The binder, an antibody Fv, covered a patch of a Dabb family protein from Vibrionaceae where a loop near the N-terminus lies beside the end of a helix and the strand that follows. All structures and binding effects described here came from computation rather than measurement.

Target: MIKRILMLKFKYQADAKAVNDILLQMKSLSSKIDGITSVDSGVVQSPEGMNKGFTHIVQLIFTDKDAHQRYLPHPEHDAVKKLCMPIIEDMLIFDYEV

Starting design: VH: EVQLQESGPSLVKPSQTLSLTCSVTGDSITRGRWNWIRKFPGNKLEYMGYIFIEDFTLYNPSLESRISITRDTSKNQYYLQLNSVTTEDTATYFCARLGNRSPDNYWGQGTTLTVSS VL: QAVVTQESALTTSPGETVTLTCRSSTGAVTERTGVNWVQEKPDHLFTGLIGGTSNRVPGVPARFSGSLIGDKAALTITGAQTEDEAIYFCALSHNYLWVFGGGTKLTVL

Structure prediction before any mutation:
């Protein structure tokens, strides 16, 4: 099982509606790409303020390495990237096996 | 300190492909947006586009059919390719790092490229 | 298509304060717009002055400052010097891409 963690820092030009629309588009990938078990997202709740400007997290879970590899070049993944990348200031991507 | 330097040919024939390299030192191109800009004769600047995380690119719509920006993170270099050039593509080409809320505003020295028979 | 407008030319004298402006055809320049200022000297020497509307690039002299004045971005040179004679471009963010102005030729006499 492969997990992908995205930590998102949005451009200050991005309003709340644009951010919410992006999160909905990312969540929709579980219904459009085979081998995605789940997509979850969250808003920072860190009371210590050590989030370094990252405000949102997205977690994708893949059934196996083959599912993860098919996801990377997938047309539905590329379509979501075209919508979200312009409003992102910075992003951390962390893939690992569970 | 971030430093950028353009390299490539100074002359390209019409209908061919223009190819340029930007070599970056002082920071990793795996983070941030890395831009191409050109300056035409007559002092007009045109923003061409950028490359970003996961090789995501965004281009000036006027160039979208002809432009490609790519990178090689192992060499800390990014590239401009412009297909089907005409004499109107004669310009000085710059690579640059620009910021929205940060003081990032760093430019290469520019490289002049002439499109001529 | 957004058009970014700058004064074509300004003249000042050593020691004077001069302000260059940068206007968008699509609306007011605000804190949310992203603004960059760059100086061009002979031989295509581009030096970034201001990023993010008002953040001076490290090493740029303190006489250069960026701000918003009314609905425009502004670059102010407080106590202009003869070496400040140059062309000054602004860039505004529009649809998450940059659009450059036509540049202002500053003459210091």
């Amino acid at each position: 099982m492969i997990k992908r963690i995205l930590m998102l820092k949005f451009k200050y030009q991005a309003d709340a509606k644009a951010v919410n629309d992006i999160l909905l588009q990312m969540k929709s990938l579980s219904s459009k790409i085979d081998g995605i078990t789940s997509v979850d997202s969250g808003v920072v709740q860190s009371p210590e303020g050590m989030n370094k400007g990252f405000t949102h997290i997205v977690q994708l879970i893949f059934t196996d390495k083959d599912a993860h590899q098919r996801y990377l070049p997938h047309p539905e993944h590329d379509a979501v990237k075209k919508l979200c990348m312009p409003i992102i200031e910075d992003m951390l991507i962390f893939d690992y096996e569970v | 300190e971030v430093q950028l330097q353009e390299s490539g040919p100074s002359l390209v024939k019409p209908s061919q492909t223009l190819s340029l390299t930007c070599s970056v030192t002082g920071d990793s191109i795996t983070r941030g947006r890395w831009n191409w800009i050109r300056k035409f004769p007559g002092n007009k600047l045109e923003y061409m586009g950028y490359i970003f995380i996961e090789d995501f690119t965004l281009y000036n719509p006027s160039l979208e059919s002809r432009i490609s920006i790519t990178r090689d993170t192992s060499k800390n270099q990014y590239y401009l390719q412009l297909n089907s050039v005409t004499t109107e593509d004669t310009a000085t080409y710059f690579c640059a790092r620009l910021g929205n809320r940060s003081p990032d505003n760093y430019w290469g020295q520019g490289t002049t490229l002439t499109v001529s028979s | 298509q957004a058009v970014v407008t700058q004064e074509s030319a300004l003249t000042t004298s050593p020691g004077e304060t001069v302000t260059l402006t940068c206007r968008s055809s699509t609306g007011a320049v605000t804190e949310r717009t992203g603004v960059n200022w760059v100086q061009e000297k002979p031989d295509h020497l581009f030096t970034g002055l201001i990023g993010g509307t008002s953040n001076r690039v490290p090493g740029v002299p303190a006489r250069f400052s960026g701000s918003l004045i009314g609905d425009k971005a502004a670059l102010t040179i407080t106590g202009a010097q003869t070496e400040d004679e140059a062309i000054y471009f602004c860039a505004l963010s529009h649809n998450y891409l940059w659009v450059f102005g036509g540049g202002t030729k500053l003459t210091v006499l």

Numbering is sequential along each chain. Binder residues are marked VH or VL, and unmarked residues belong to the target. Each mutant was compared with the parent sequence, the best design up to that point.

## Mutant 1

VH Phe52→Ile and VH Leu58→Phe changed CDR-H2 residues that rested on Met85 and Ile88, and on Pro86, respectively. VH Arg101→Ser shortened a CDR-H3 side chain lying against Tyr12. The combination was predicted to destabilize the complex strongly. No reliable pose emerged, perhaps because the fit to a hydrophobic patch had changed.

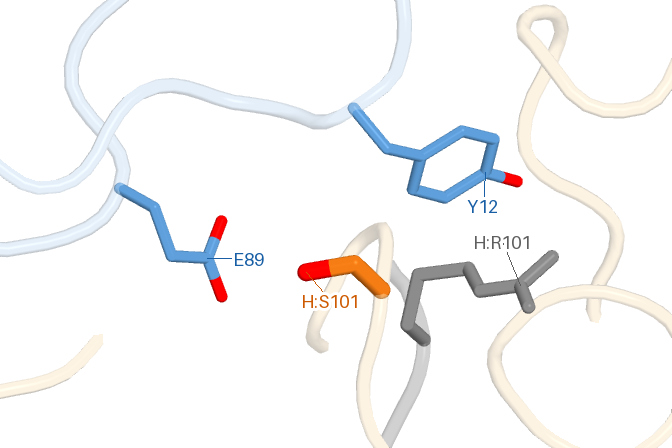
VH Arg101→Ser near Tyr12 and Glu89, with the old side chain gray, the new one orange and target residues blue. These views use one predicted model apiece and draw its polar contacts as dashes; the text counts only contacts that most of the models share.

## Mutant 2

VH Phe52→Leu and VH Phe56→Leu removed two rings, the second covering Lys81, Lys82, Met85 and Pro86. VH Arg101→Glu reversed the charge by Tyr12, and VL Gly34→Lys filled a CDR-L1 position without steady contact. Severe destabilization was predicted, with the binding mode unresolved. Leucine may have covered Met85 less fully.

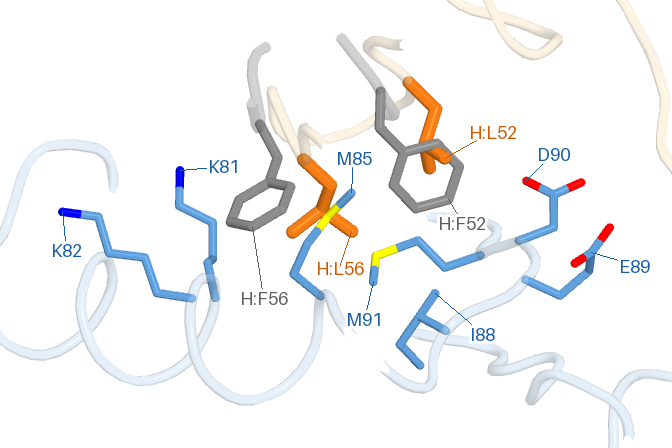
VH Phe56→Leu and VH Phe52→Leu around Lys81, Lys82, Met85 and Ile88.

## Mutant 3

VH Phe56→Asp put a charge where the ring met the helix, and VH Asn100→Trp replaced a hydrogen-bond partner of Gln13. VL Glu31→Trp and VL Thr33→Asp altered residues grazing Tyr12 and Gln13, respectively. The complex was predicted to be far less stable and could not be modelled confidently. Aspartate probably suited the nonpolar Met85 and Pro86 poorly.

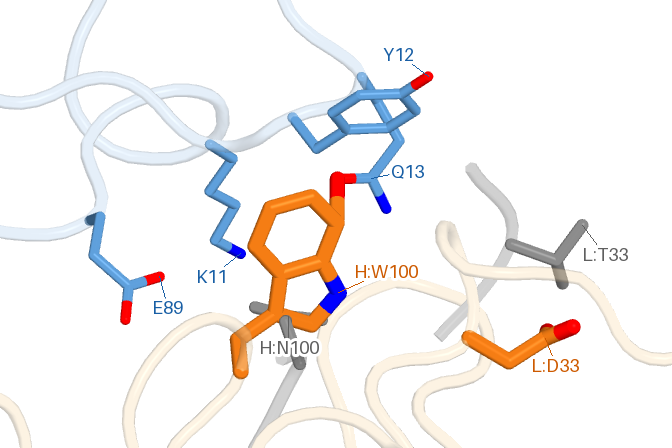
VH Asn100→Trp and VL Thr33→Asp beside Lys11, Tyr12, Gln13 and Glu89.

## Mutant 4

VH Ile53→Gln replaced a side chain packed against Met91, while VH Trp34→Arg and VH Ser102→Glu changed positions without steady contact. These mutations were predicted to stabilize the complex, and the mutant became the parent sequence.

VH Gln53 hydrogen-bonded to the Met91 backbone. VH Glu102 formed a salt bridge with Lys9 and a main-chain hydrogen bond to Glu89, despite their like charges. VH Arg34 stayed clear of the target, and VH Glu54 gained packing on Met85. The new polar bonds along the target's strands plausibly explained the gain.

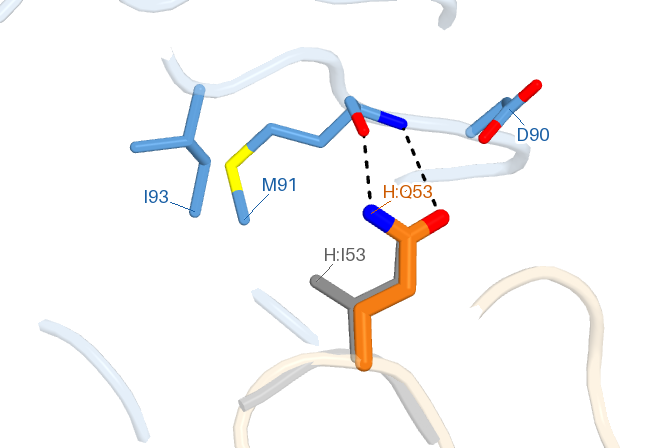
VH Ile53→Gln next to Asp90, Met91 and Ile93.

## Mutant 5

VH Phe52→Leu and VH Phe56→Glu changed the rings around Met85. VH Asn100→Ser and VH Arg101→Lys altered residues that now contacted Lys9 through Tyr12 and bonded to Glu89 through their main chains. The prediction was a much less stable complex with no dependable pose. Disturbing both VH loops at once may have left too little to anchor the binder.

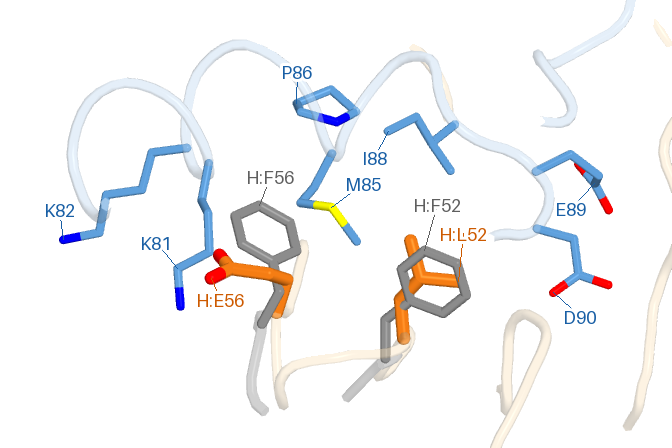
VH Phe56→Glu and VH Phe52→Leu near Lys82, Met85, Pro86 and Ile88.

## Mutant 6

VH Arg33→Lys changed a CDR-H1 residue that hydrogen-bonded to the Met85 and Ile88 backbones, close to the like-charged Lys11. VL Glu31→Thr replaced a residue brushing Tyr12, and VL His94→Asn one without steady contact. Together they were predicted to destabilize the complex.

VH Lys33 kept the Ile88 bond, lost the Met85 bond and pressed against Lys11, while neither VL residue engaged the target. Likely repulsion therefore remained, with less to offset it.

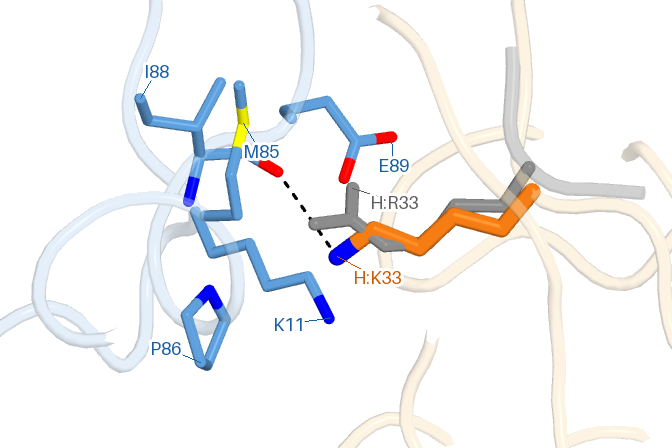
VH Arg33→Lys among Lys11, Met85, Ile88 and Glu89.

## Mutant 7

VH Glu54→Tyr enlarged a residue lying on Met85 and Ile93. VH Tyr50→Ile and VL Glu31→Gly removed glancing contacts with Pro86 and Tyr12, respectively. A large loss of stability was predicted. No trustworthy pose was found, and those modest contacts did not explain why.

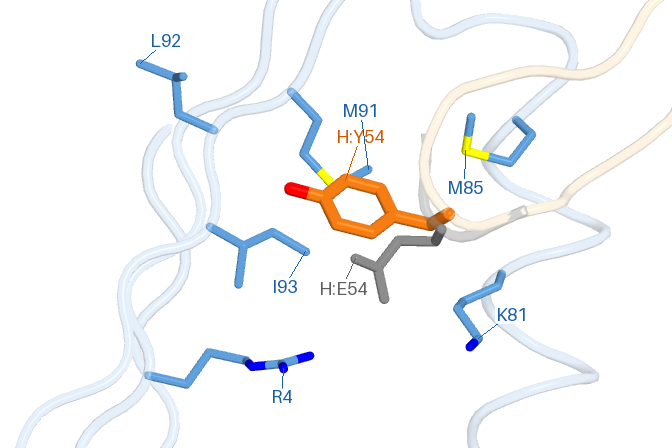
VH Glu54→Tyr near Arg4, Lys81, Met85 and Ile93.

## Mutant 8

VH Arg31→Lys and VH Glu102→Asp changed the salt-bridge partners of Asp90 and Lys9, respectively. VH Phe52→Tyr added a hydroxyl by Met85 and Ile88, and VH Tyr50→Asn replaced a ring skimming Pro86. This set was predicted to destabilize the complex greatly, leaving its geometry uncertain. Although charges were conserved, the shorter side chains may have lacked the necessary reach.

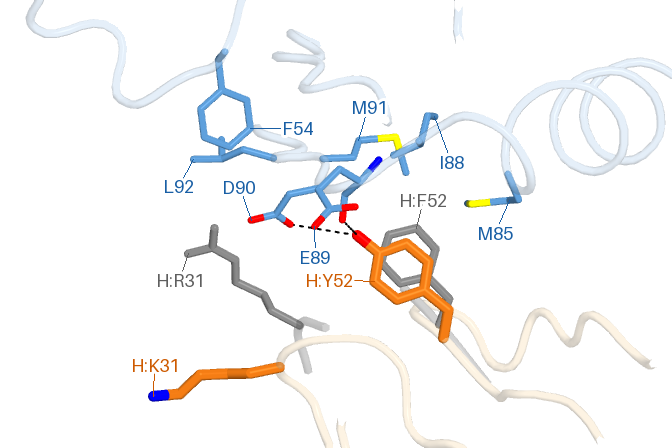
VH Phe52→Tyr and VH Arg31→Lys beside Met85, Ile88, Glu89 and Asp90.

## Mutant 9

VH Phe52→Glu and VH Gly99→Asp placed acids on the Met85 patch and at the edge of Glu89, respectively. In CDR-L3, VL Ser93→Ala removed a hydrogen bond to Gln13, and VL Tyr96→Leu replaced a ring touching Gln13, Pro86 and Ile87. Predicted stability fell steeply, and no clear pose remained. Burying one acid and setting another near Glu89 could both have been costly.

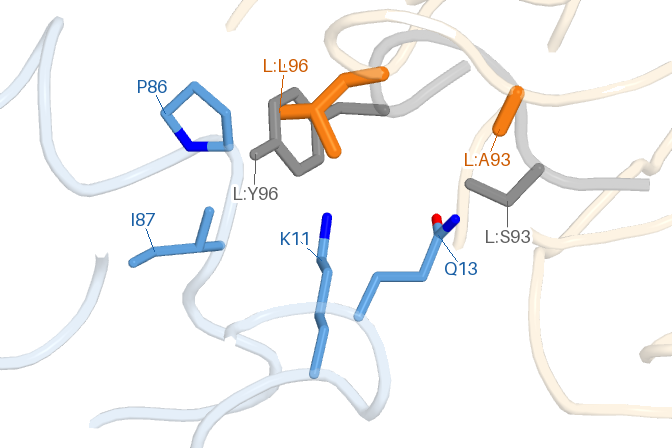
VL Tyr96→Leu and VL Ser93→Ala near Lys11, Gln13, Pro86 and Ile87.

## Mutant 10

VL Ser93→Glu changed the residue bonded to Gln13. VH Leu98→Met, VL Gly34→Ala and, in CDR-L2, VL Thr53→Arg changed positions with no lasting contact. A more stable complex was predicted, so all four were carried forward.

VL Glu93 kept the Gln13 bond and added packing and a salt bridge with Lys11. VL Arg53 lay against Tyr12, which VL Ala34 grazed and VL Arg32 no longer packed against. VH Met98 remained out of contact. Pairing Lys11 with an acid was a likely contributor.

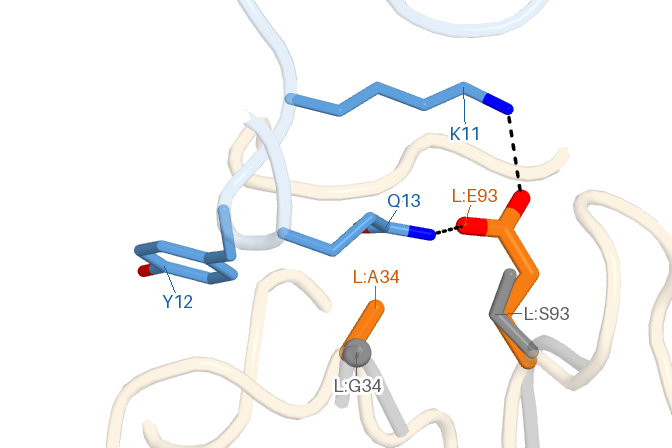
VL Ser93→Glu and VL Gly34→Ala facing Lys11, Tyr12 and Gln13.

## Mutant 11

VH Phe52→Tyr modified the ring on Met85 and Ile88. VL Gly52→Ser changed a residue whose main chain bonded to Tyr12, and VL Arg53→Lys one packed against it. The mutant was predicted to destabilize the complex severely.

VH Tyr52 kept its packing and added bonds to the Ile88 and Glu89 backbones, and VL Lys53 still touched Tyr12. However, VL Ser52 and VH Asn100 lost their Tyr12 bonds, and packing by VH Asn100 on Lys11 and VH Gln53 on Met91 disappeared. These losses may have outweighed the additions.

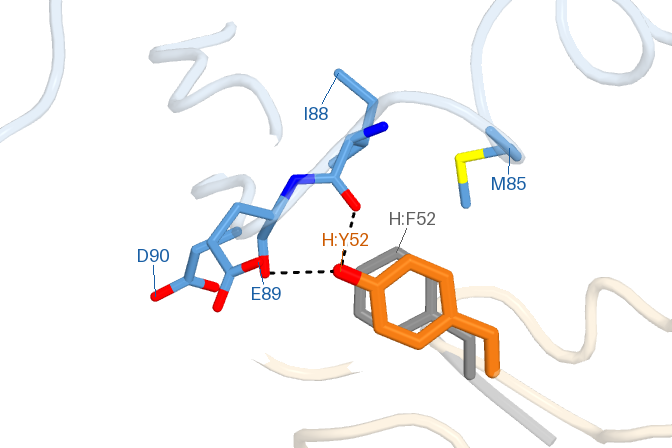
VH Phe52→Tyr against Met85, Ile88, Glu89 and Asp90.

## Mutant 12

VH Arg31→Tyr replaced the partner of Asp90, VH Arg33→Glu reversed the charge that bonded to the Met85 and Ile88 backbones, and VL Ala34→Tyr added bulk by Tyr12. Strong destabilization was predicted.

VH Glu33 paired with Lys11 but lost both backbone bonds, and VH Tyr31 made no steady contact. VL Tyr34 reached Lys11, Tyr12 and Glu89, while VH Asn100 lost its Lys11 packing and Tyr12 bond, suggesting that the new ring crowded it.

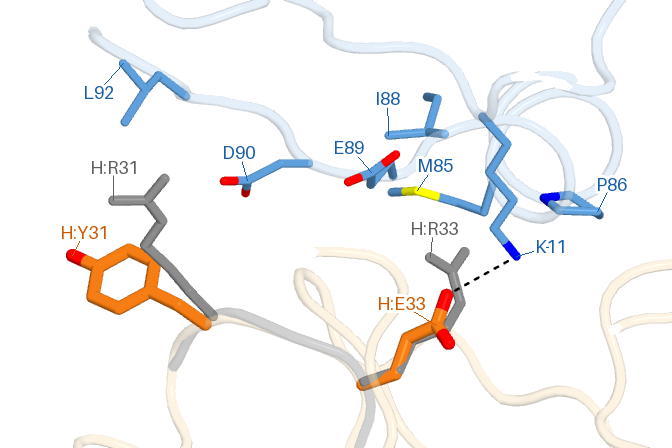
VH Arg33→Glu and VH Arg31→Tyr near Lys11, Ile88, Glu89 and Asp90.

## Mutant 13

VH Phe52→Asn put a small polar group on Met85 and Ile88. VL Glu31→Met and VL Thr33→Ile changed residues at the fringe of Tyr12, and VL Tyr96→Phe trimmed the ring on Pro86 and Ile87. The complex was predicted to be much less stable, with no convincing pose. Losing the VH Phe52 ring was the most plausible cause.

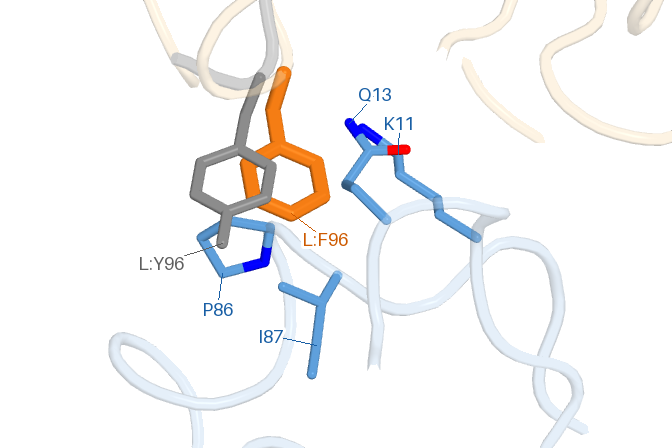
VL Tyr96→Phe near Gln13, Pro86 and Ile87, with the mutant laid onto the earlier design's pose.

## Mutant 14

VH Glu54→Arg reversed the charge by Met85 and Ile93. VH Arg101→Met replaced a residue contacting Lys9, Phe10, Tyr12 and Glu89, and VL Arg53→Ala one lying on Tyr12. Predicted stability was essentially unchanged, and the parent sequence was retained.

VH Arg54 bonded to His77 and packed more widely, but approached the positive Arg4 and Lys81. VH Met101 packed on Lys11, Tyr12 and Glu89 without the former hydrogen bonds. VL Ala53 lost contact, and the salt bridge from VH Arg31 to Asp90 disappeared. Gains and losses apparently cancelled.

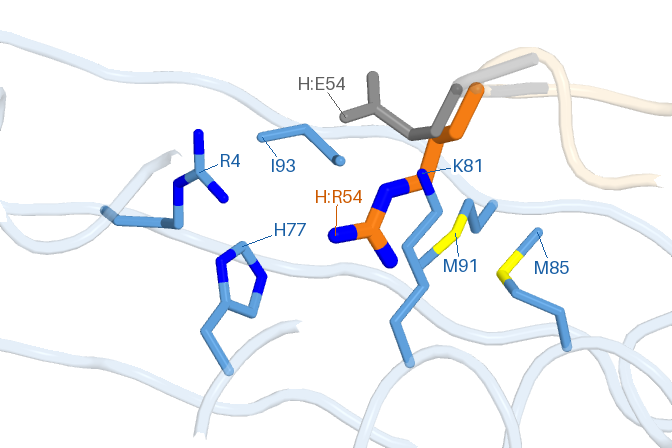
VH Glu54→Arg among Arg4, His77, Lys81 and Met85.

## Mutant 15

VH Arg33→His replaced the cation near Lys11 that bonded to the Met85 and Ile88 backbones. VH Glu54→Asp shortened the acid on Met85 and Ile93, and VL Tyr96→Ile removed the ring on Pro86 and Ile87. The three were predicted to stabilize the complex and entered the parent sequence.

VH His33 gave up the backbone bonds and packed on Glu89, as VH Phe52 now did. VH Asp54 formed a salt bridge with Lys81, and VL Ile96 retained Pro86. VL Arg32 gained backbone bonds to Gln13 and Ala14, though VL Glu93 lost its Gln13 bond and Lys11 packing. The new salt bridge and relief of repulsion near Lys11 may both have helped.

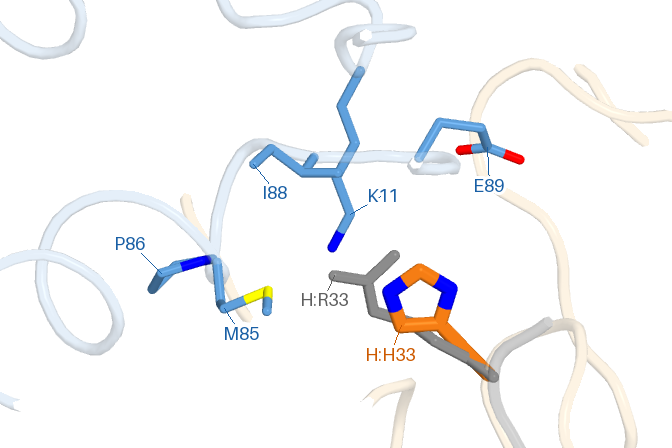
VH Arg33→His beside Lys11, Met85, Ile88 and Glu89.

## Mutant 16

VH Asp54→Tyr replaced the partner of Lys81, and VH Asn100→Tyr a residue contacting Lys11, Tyr12, Gln13 and Glu89. VL Thr33→Tyr and VL Ala34→Trp enlarged residues grazing Tyr12. The four rings were predicted to destabilize the complex.

VH Tyr54 traded the salt bridge for an Arg4 hydrogen bond and broader packing. VL Trp34 reached Lys11 and Tyr12, while VL Tyr33 made no steady contact. VH Tyr100 lacked the Tyr12 and Gln13 bonds, and VH Arg101 lost Lys9, Phe10 and Tyr12. The added bulk probably shifted CDR-H3.

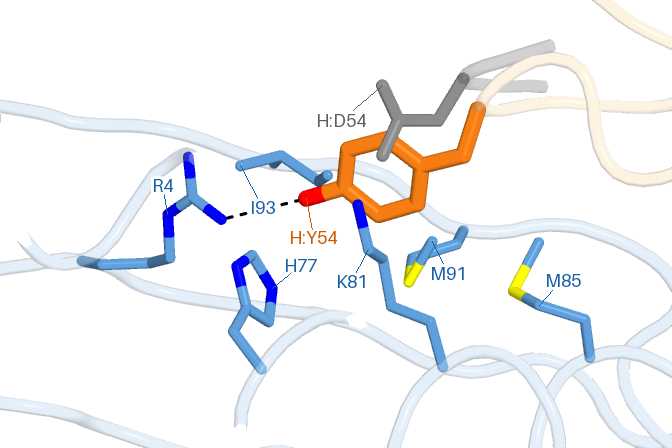
VH Asp54→Tyr near Arg4, Lys81, Met85 and Ile93.

## What the predictions favored

Mutant 15, which included the mutations of mutants 4 and 10, was the best design. It was predicted to form a far more stable complex than the starting design, with a confidently modelled interface.

Final design: VH: EVQLQESGPSLVKPSQTLSLTCSVTGDSITRGHRNWIRKFPGNKLEYMGYIFQDDFTLYNPSLESRISITRDTSKNQYYLQLNSVTTEDTATYFCARMGNREPDNYWGQGTTLTVSS VL: QAVVTQESALTTSPGETVTLTCRSSTGAVTERTAVNWVQEKPDHLFTGLIGGRSNRVPGVPARFSGSLIGDKAALTITGAQTEDEAIYFCALEHNILWVFGGGTKLTVL

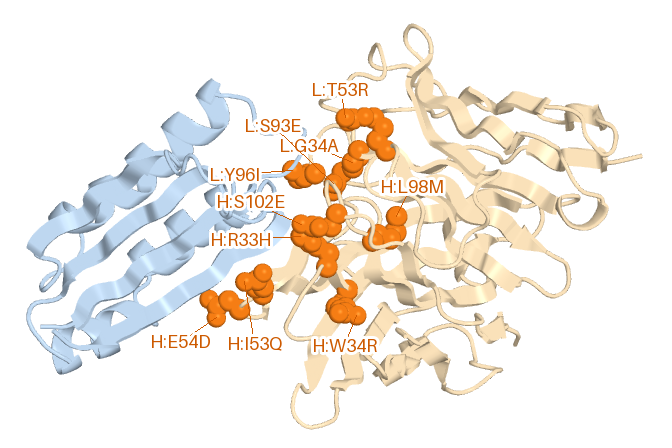
The final complex, with the target pale blue, the binder pale orange and side chains differing from the start as orange spheres.

Mutations always came in groups, so each preference was an inference. The predictions favored hydrophobic cover over Met85, Pro86 and Ile88, supplied by VH Phe52, VH Phe56, VH Leu58 and VL Ile96. Every mutant that replaced either phenylalanine was predicted to be far less stable.

Around that patch, they favored acids facing lysines: VH Glu102 with Lys9, VL Glu93 with Lys11 and VH Asp54 with Lys81. Hydrogen bonds to the target's backbone came from VH Gln53, VH Asn100, VH Arg101 and VL Arg32. Histidine suited VH position 33 better than the charged residues tried, and a long side chain, arginine or methionine, was accommodated at VH 101.

The predictions argued against acids replacing the phenylalanines, lysine pressed against Lys11, and bulky residues at VL 34 or VH 100. Additional contacts tended not to pay when they cost CDR-H3 its hold on Lys9 through Gln13.